The starting design is an antibody Fv modelled against the tRNA(fMet)-specific endonuclease VapC from Methanobrevibacter, where it sits across a largely helical surface.

Target: MIFLETSFIINFHVLKIQNHERSKEIWEDIEDKEMAISEMVIYETLTVLRKLNQNNKKLKEVHDFLVNSQNIKVFEDVIYYEKALKETFINPVGFFDNLSHVVMLANSIKEIASFDKDFDIFEDIKRIY

Starting design: VH: QVQLVQSGAEVKKPGSSVKVSCKASGYEFEFHSLSWVRQAPGQGLEYLGYIFPYIGITNYNDKFKGRVTITADKSTSTAYMELSSLRSEDTAVYYCARLGMGIKDESKDVWGQGTMVTVSS VL: DVVMTQSPLSLPVTLGQPASISCRSSQSLLDSDGKNSLYWFQQRPGQSPRRLIYKASNRDSGVPDRFSGSGSGTDFTLKISRVEAEDVGVYYCMQKIKRRITFGQGTKLEIK

The two are predicted to dock like this:
Amino acid sequence: MIFLETSFIINFHVLKIQNHERSKEIWEDIEDKEMAISEMVIYETLTVLRKLNQNNKKLKEVHDFLVNSQNIKVFEDVIYYEKALKETFINPVGFFDNLSHVVMLANSIKEIASFDKDFDIFEDIKRIY
Amino acid sequence: QVQLVQSGAEVKKPGSSVKVSCKASGYEFEFHSLSWVRQAPGQGLEYLGYIFPYIGITNYNDKFKGRVTITADKSTSTAYMELSSLRSEDTAVYYCARLGMGIKDESKDVWGQGTMVTVSS
Amino acid sequence: DVVMTQSPLSLPVTLGQPASISCRSSQSLLDSDGKNSLYWFQQRPGQSPRRLIYKASNRDSGVPDRFSGSGSGTDFTLKISRVEAEDVGVYYCMQKIKRRITFGQGTKLEIK
Repeated sequence: MIFLETSFIINFHVLKIQNHERSKEIWEDIEDKEMAISEMVIYETLTVLRKLNQNNKKLKEVHDFLVNSQNIKVFEDVIYYEKALKETFINPVGFFDNLSHVVMLANSIKEIASFDKDFDIFEDIKRIY
Repeated sequence: QVQLVQSGAEVKKPGSSVKVSCKASGYEFEFHSLSWVRQAPGQGLEYLGYIFPYIGITNYNDKFKGRVTITADKSTSTAYMELSSLRSEDTAVYYCARLGMGIKDESKDVWGQGTMVTVSS
Repeated sequence: DVVMTQSPLSLPVTLGQPASISCRSSQSLLDSDGKNSLYWFQQRPGQSPRRLIYKASNRDSGVPDRFSGSGSGTDFTLKISRVEAEDVGVYYCMQKIKRRITFGQGTKLEIK
């Protein structure tokens, strides 16, 4: 199972950003595997798409891709809020990065598709970039 | 019911092109990769390539690179395979197929009925 | 290129007897998830192919339990415990390890 992080999802869907072509190559390698996101990834993706001036049609398409794809599982993450907060006090990365890591550990997910180098601090997971 | 329905048989001359259509129904066409496979008379199965219609990702077997083009029209749920510079050895039945995913048996493979393409002088 | 080699290419079998088809790959098909990206297809005369086995050993729904798949890494086997008349056709192994799909040559199963 491969966790899809927001930076991967954004690069996959937005044509004129740095890692778009690389994100398509990653997708071709992983499209037949089980994939995972958390609820926060949905919220963050929609927020970032608006900041990138994407229109309502694009937001709807990306939302439906994340929620309706048969091979993408959406994990509840609010139940891990306190554990992620404690990890944030220890690890020098953002709260959402720590929350994603906690979700991955809780569900035995060892690989993450992400262009965010901050995930490299987590020795128990492998980043696909 | 999940179905893939292909266009009818074609007879072509060497050096021409053929375009085979594959209309999907009964599933979310844009969110599943669709593959093309051919079979020459009395021969085995040979993979041509696929399309992921959602963002138009294509991948082709290197043997056919430069001669094969796979496209999709999301509004009609129809994929197309075009093979150019036809040769007699391209005579085959051409299939479109959703080749079903991995660990869970929730997505069965679905094959079109096949389209006979005959290339002769 | 992952080369898929089937053996035998022609398999005459007496009704009610077992049949066994071997498939070997030029590279390991064992994926990072611990499962083998190996699939078995049946093509009956005049029909499109259909999948019988996925991930080396998992039978598709509606496939009779006389069909079984086994193997790991580079060596795989499709077995039919008791061949029936409806089993006549060509059997293919297929690999899908990352962005590459290749088929074996096919094994033609016939009734003696």

Residues are numbered sequentially along each chain, without an antibody numbering scheme. In CDR-H2, heavy-chain F52, Y54, I55 and I57 cover a patch that includes target F12, H13, K24, W27 and F65. Heavy-chain F31 also rests on target F65. Heavy-chain Y50 and N59 hydrogen-bond to target E28, and heavy-chain S33 to target E31. Salt bridges join heavy-chain K104 to target E34, light-chain D31 to target K33, and light-chain R99 to target D29.

All structures and binding changes here are computed, and none has been confirmed by measurement. Each candidate is built on and compared with the reference, meaning the best design so far.

The first candidate carries heavy-chain Y54->N, and predicted binding is greatly reduced. The tyrosine lies against target F12, H13 and F65, with hydrogen bonds to H13 and the backbone of E61. With asparagine, no reliable binding pose emerges. This short amide can form hydrogen bonds, but it probably cannot replace a ring among aromatic neighbours.

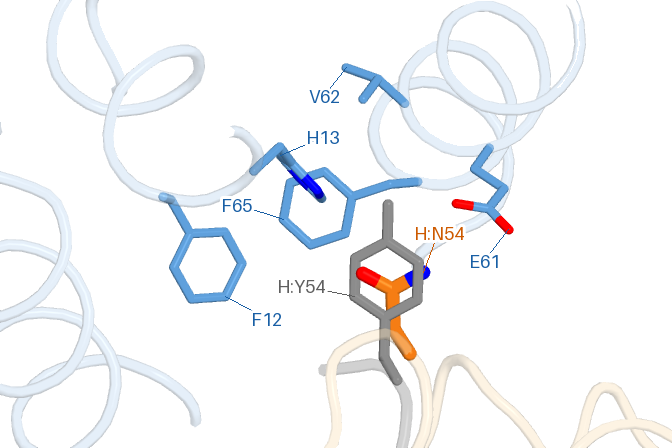
Heavy-chain Y54->N, with the old side chain in gray, the new one in orange, and target F12, H13, E61 and F65 in blue. Dashes in these pictures mark polar contacts in a single prediction; some don't hold up in repeat predictions, and the text doesn't count them.

Next door, heavy-chain I55->W is strongly disfavored by the calculation. Isoleucine fits against target F12 and K24, whereas the tryptophan candidate cannot be placed with confidence. Both side chains are hydrophobic, so the likelier problem is the size and shape of the indole.

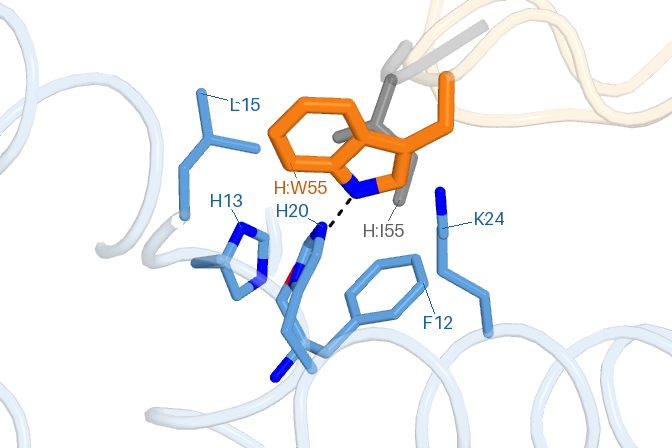
Heavy-chain I55->W beside target F12, H13, H20 and K24.

Heavy-chain I57->L/G102->Q leaves predicted binding essentially unchanged. In CDR-H2, leucine keeps isoleucine's contacts with target K24 and E28 but loses F12. In CDR-H3, the glycine only grazes target D32, and glutamine does little more, brushing D32, Q70 and N71. Heavy-chain F31 also picks up target D64. Small gains and losses may cancel, and the starting design remains the reference.

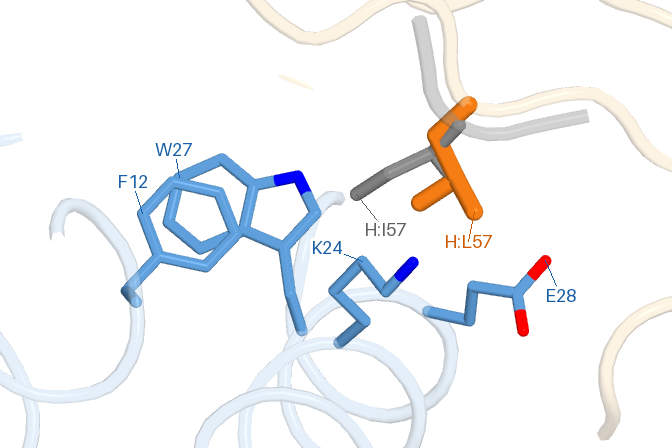
Heavy-chain I57->L with target F12, K24, W27 and E28.

Heavy-chain Y54->H is expected to help. Histidine retains the hydrogen bond to target H13 and the packing against H13 and F65. It gives up target F12, and it leans on target E61 instead of bonding to its backbone. Set beside the asparagine result, this suggests that the site suits an aromatic ring able to hydrogen-bond.

The surroundings shift too, and may contribute. Heavy-chain F31 gains target D64 and N68, and heavy-chain H32 bonds to target Q70, while heavy-chain Y50 loses its bond to target E28 and heavy-chain I55 leaves target K24. This candidate becomes the reference.

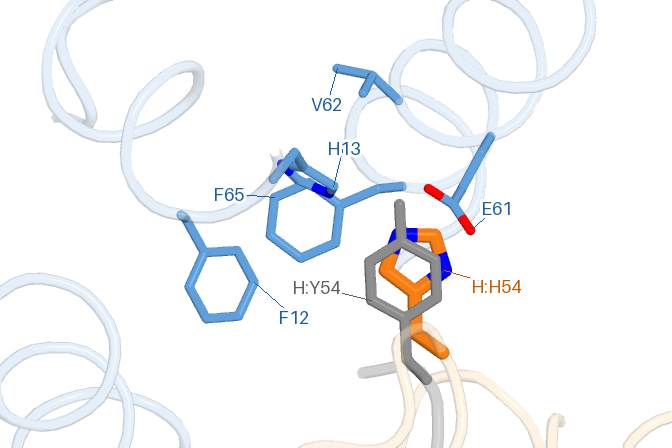
Heavy-chain Y54->H among target F12, H13, E61 and F65.

With heavy-chain M101->R in CDR-H3, predicted binding stays about the same. In this reference the methionine merely skims target E31, D32 and N71. Arginine could in principle pair with those acids, but it only brushes target D32 and N71 and forms no salt bridge. Among other shifts, heavy-chain I103 gains target N71, and heavy-chain G102 loses a backbone hydrogen bond with target D32. The substitution is not kept.

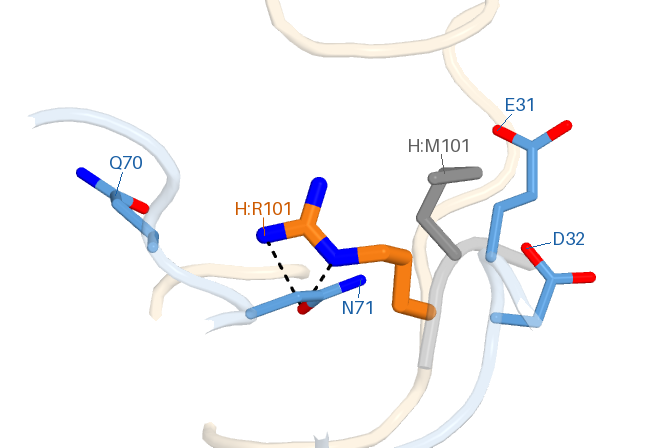
Heavy-chain M101->R near target E31, D32, Q70 and N71.

The calculation disfavors heavy-chain G100->V/light-chain D31->F. In CDR-H3, valine meets target E31 and D32, where glycine has no lasting contact. In CDR-L1, phenylalanine lies against target K33 but cannot keep aspartate's salt bridge to it. Both substitutions put nonpolar groups against charged ones, a plausible cost, though their effects cannot be separated here.

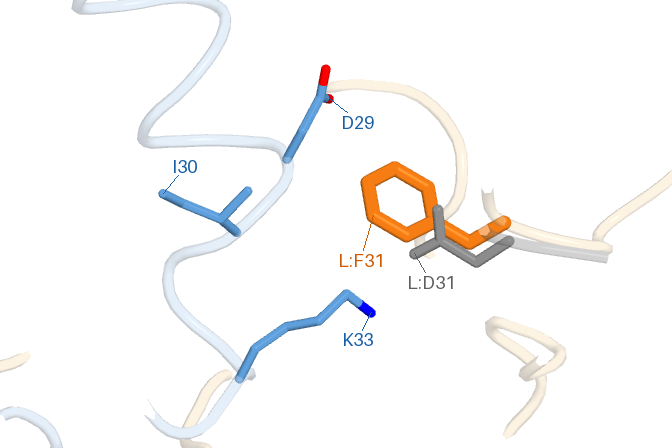
Light-chain D31->F with target D29, I30 and K33.

Heavy-chain E106->Y, in CDR-H3, improves predicted binding. The glutamate has no steady partner, while tyrosine reaches target Q70 and settles against it. Heavy-chain Y50 regains its hydrogen bond to target E28, although the backbone bond between heavy-chain G102 and target D32 is lost. The ring probably adds useful contact surface, and removing a negative charge near an acidic face may also help. Heavy-chain Y106 joins H54 in the reference.

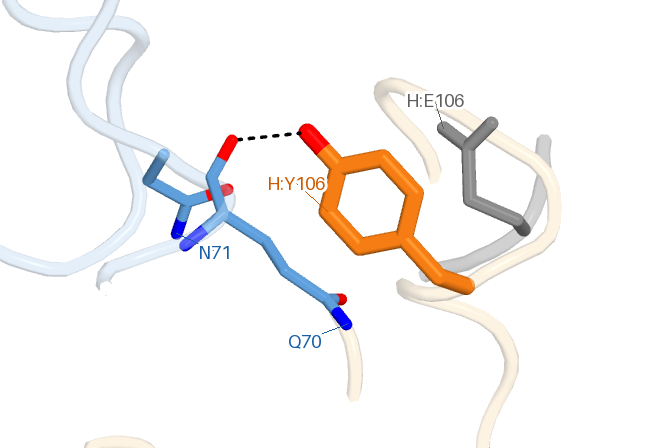
Heavy-chain E106->Y beside target Q70 and N71.

Heavy-chain F31->K/Y106->H is expected to hurt severely. In the reference, the CDR-H1 phenylalanine spreads over target D64, F65, N68 and S69, and the tyrosine touches target Q70. The candidate has no dependable pose from which to read new contacts. Trading a well-seated ring for a flexible, charged lysine is a plausible cause, but the histidine may share the blame.

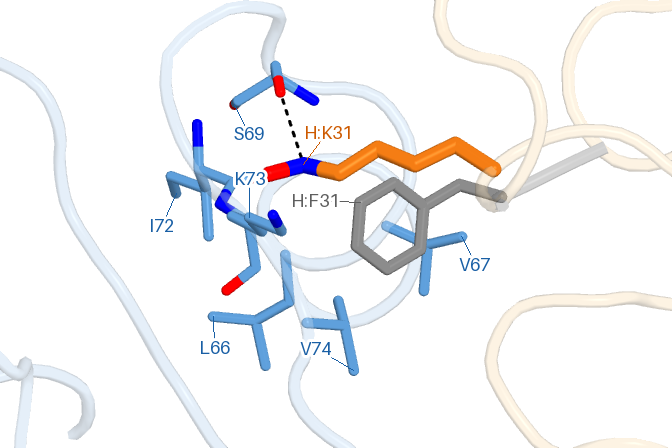
Heavy-chain F31->K, with the old binder laid onto the new pose, near target L66, V67, S69 and K73.

Predicted binding is reduced by light-chain K96->D in CDR-L3. The lysine makes only glancing contact with target E31 and D32, but its charge complements theirs. Aspartate puts a negative charge close to target D32, and the repulsion seems to outweigh a new salt bridge between light-chain R99 and target E31. A residue with little direct contact may still matter through its charge.

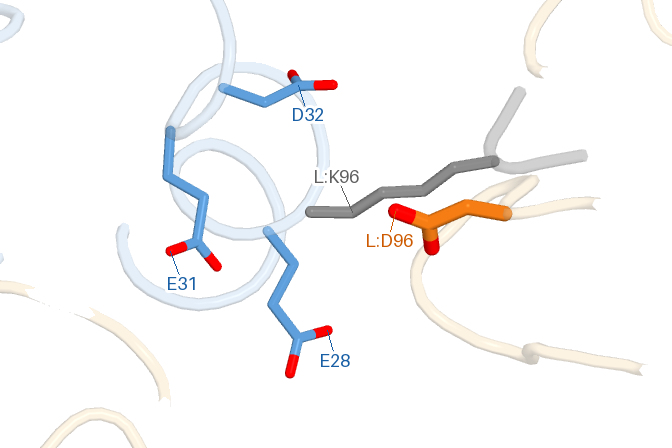
Light-chain K96->D facing target E28, E31 and D32.

Light-chain D31->L is heavily disfavored by the calculation. The salt bridge to target K33 disappears, and leucine finds no stable contact in its place. Farther off, heavy-chain H54 loses its packing against target H13 and heavy-chain K74 loses a salt bridge to target E61, while heavy-chain E28 gains target Q70. Both candidates with a hydrophobic residue at light-chain position 31 fall behind, which suggests that the charge pair is valuable.

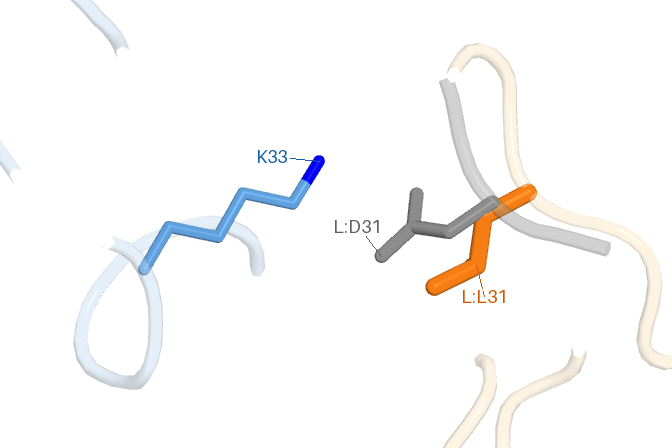
Light-chain D31->L next to target K33.

At the neighbouring position, light-chain S32->Y sharply reduces predicted binding. The serine hydrogen-bonds to E111 on a target strand, and with tyrosine the complex has no trustworthy pose. Tyrosine also offers a hydroxyl, but at the end of a bulky ring that may not fit where serine does.

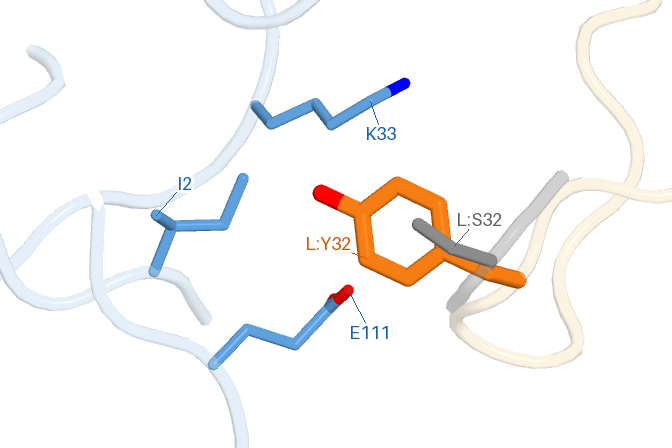
Light-chain S32->Y with target I2, K33 and E111.

Heavy-chain E28->Q/F31->Y, both in CDR-H1, is favored by the calculation. Where the glutamate hardly reaches target N68, glutamine hydrogen-bonds to the backbone of target N68 and Q70 and rests against Q70. Tyrosine preserves the ring contacts with target F65, N68 and S69 and adds a hydrogen bond to the backbone of target D64. Heavy-chain K104 also gains packing against target E34. Each new side chain supplies a hydrogen-bond donor that the old one lacks, which may explain the gain, but neither can be credited alone. Both enter the reference.

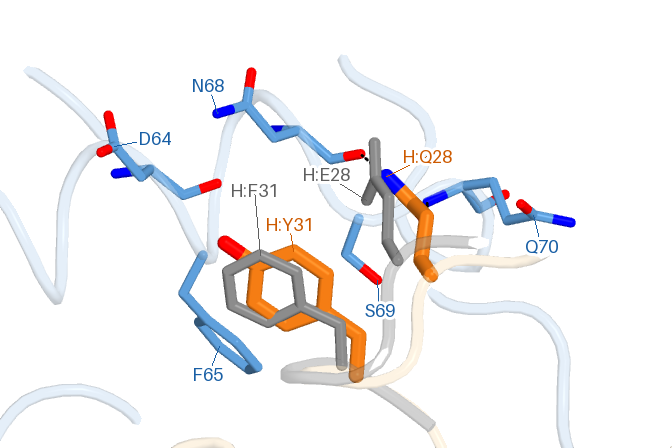
Heavy-chain E28->Q/F31->Y alongside target D64, F65, N68, S69 and Q70.

Back in CDR-H2, heavy-chain I57->M is expected to help. Isoleucine touches target F12 and K24 in this reference, and methionine keeps both while extending to target W27. Heavy-chain K104 loses its packing against target E34. The longer, unbranched side chain probably follows the aromatic patch more closely than isoleucine or the earlier leucine can. The methionine is carried forward.

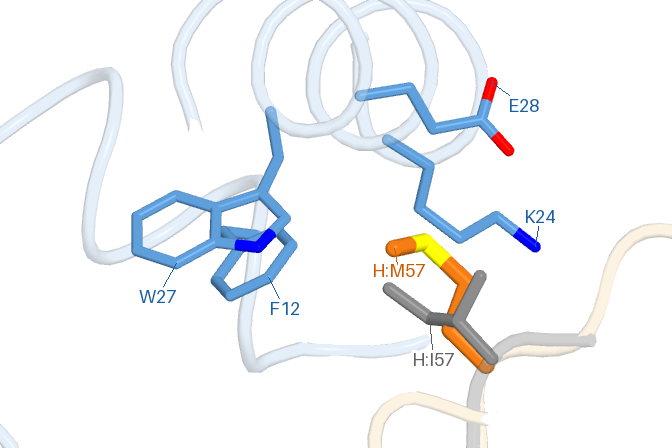
Heavy-chain I57->M with target F12, K24, W27 and E28.

When heavy-chain M101->R is made on this newer reference, predicted binding is reduced. The methionine now sits firmly against target D32, while arginine again only grazes it. The substitution was neutral earlier, perhaps because there was less contact to lose, so an outcome in one background need not hold in another.

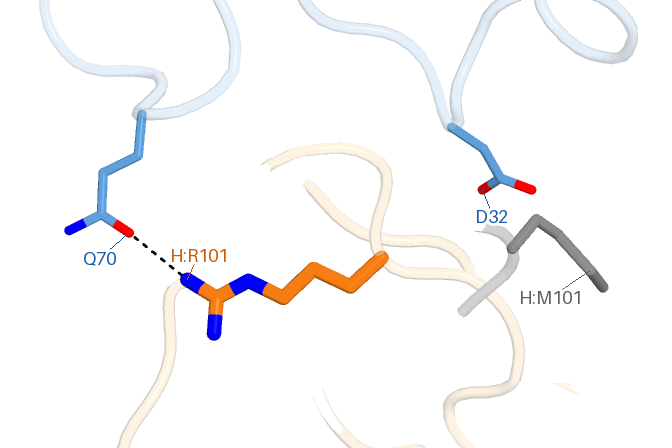
Heavy-chain M101->R, with the old binder laid onto the new pose, near target D32 and Q70.

The best design overall carries heavy-chain E28->Q/F31->Y/Y54->H/I57->M/E106->Y and an unaltered light chain. Its modelled interface is confident, and its predicted binding is greatly improved over the start.

Final design: VH: QVQLVQSGAEVKKPGSSVKVSCKASGYQFEYHSLSWVRQAPGQGLEYLGYIFPHIGMTNYNDKFKGRVTITADKSTSTAYMELSSLRSEDTAVYYCARLGMGIKDYSKDVWGQGTMVTVSS VL: DVVMTQSPLSLPVTLGQPASISCRSSQSLLDSDGKNSLYWFQQRPGQSPRRLIYKASNRDSGVPDRFSGSGSGTDFTLKISRVEAEDVGVYYCMQKIKRRITFGQGTKLEIK

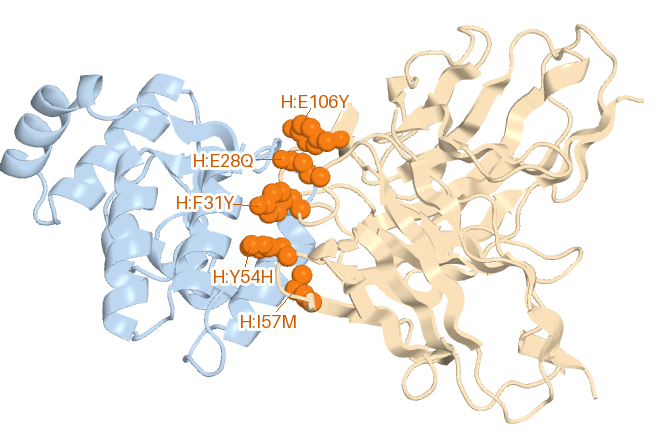
The whole final complex, with the target in pale blue, the binder in pale orange, and side chains that differ from the start as orange spheres.

Against this target, the predictions favor close-fitting side chains over the aromatic patch of target F12, H13, W27 and F65. That means a hydrogen-bonding ring at heavy-chain position 54, with histidine the best of those tried, isoleucine at 55 and flexible methionine at 57, alongside heavy-chain F52. Along target D64 to N71, they favor neutral side chains that can pack or donate hydrogen bonds: heavy-chain Q28 and Y31, tested together, and heavy-chain Y106.

Across the charged stretch from target E28 to E34, they favor complementary partners, notably light-chain D31 for target K33 and light-chain K96, which in the final model forms salt bridges with target E31 and D32. Small, polar light-chain S32 is also best retained. Heavy-chain S33, Y50, N59, K74 and K104 and light-chain R99 supply further polar contacts, though no substitution tests them. The predictions argue against removing the ring at heavy-chain 54 and probably 31, adding bulky rings at heavy-chain 55 or light-chain 32, making light-chain 31 hydrophobic, placing an acid at light-chain 96, or putting arginine at heavy-chain 101 merely because target acids lie nearby.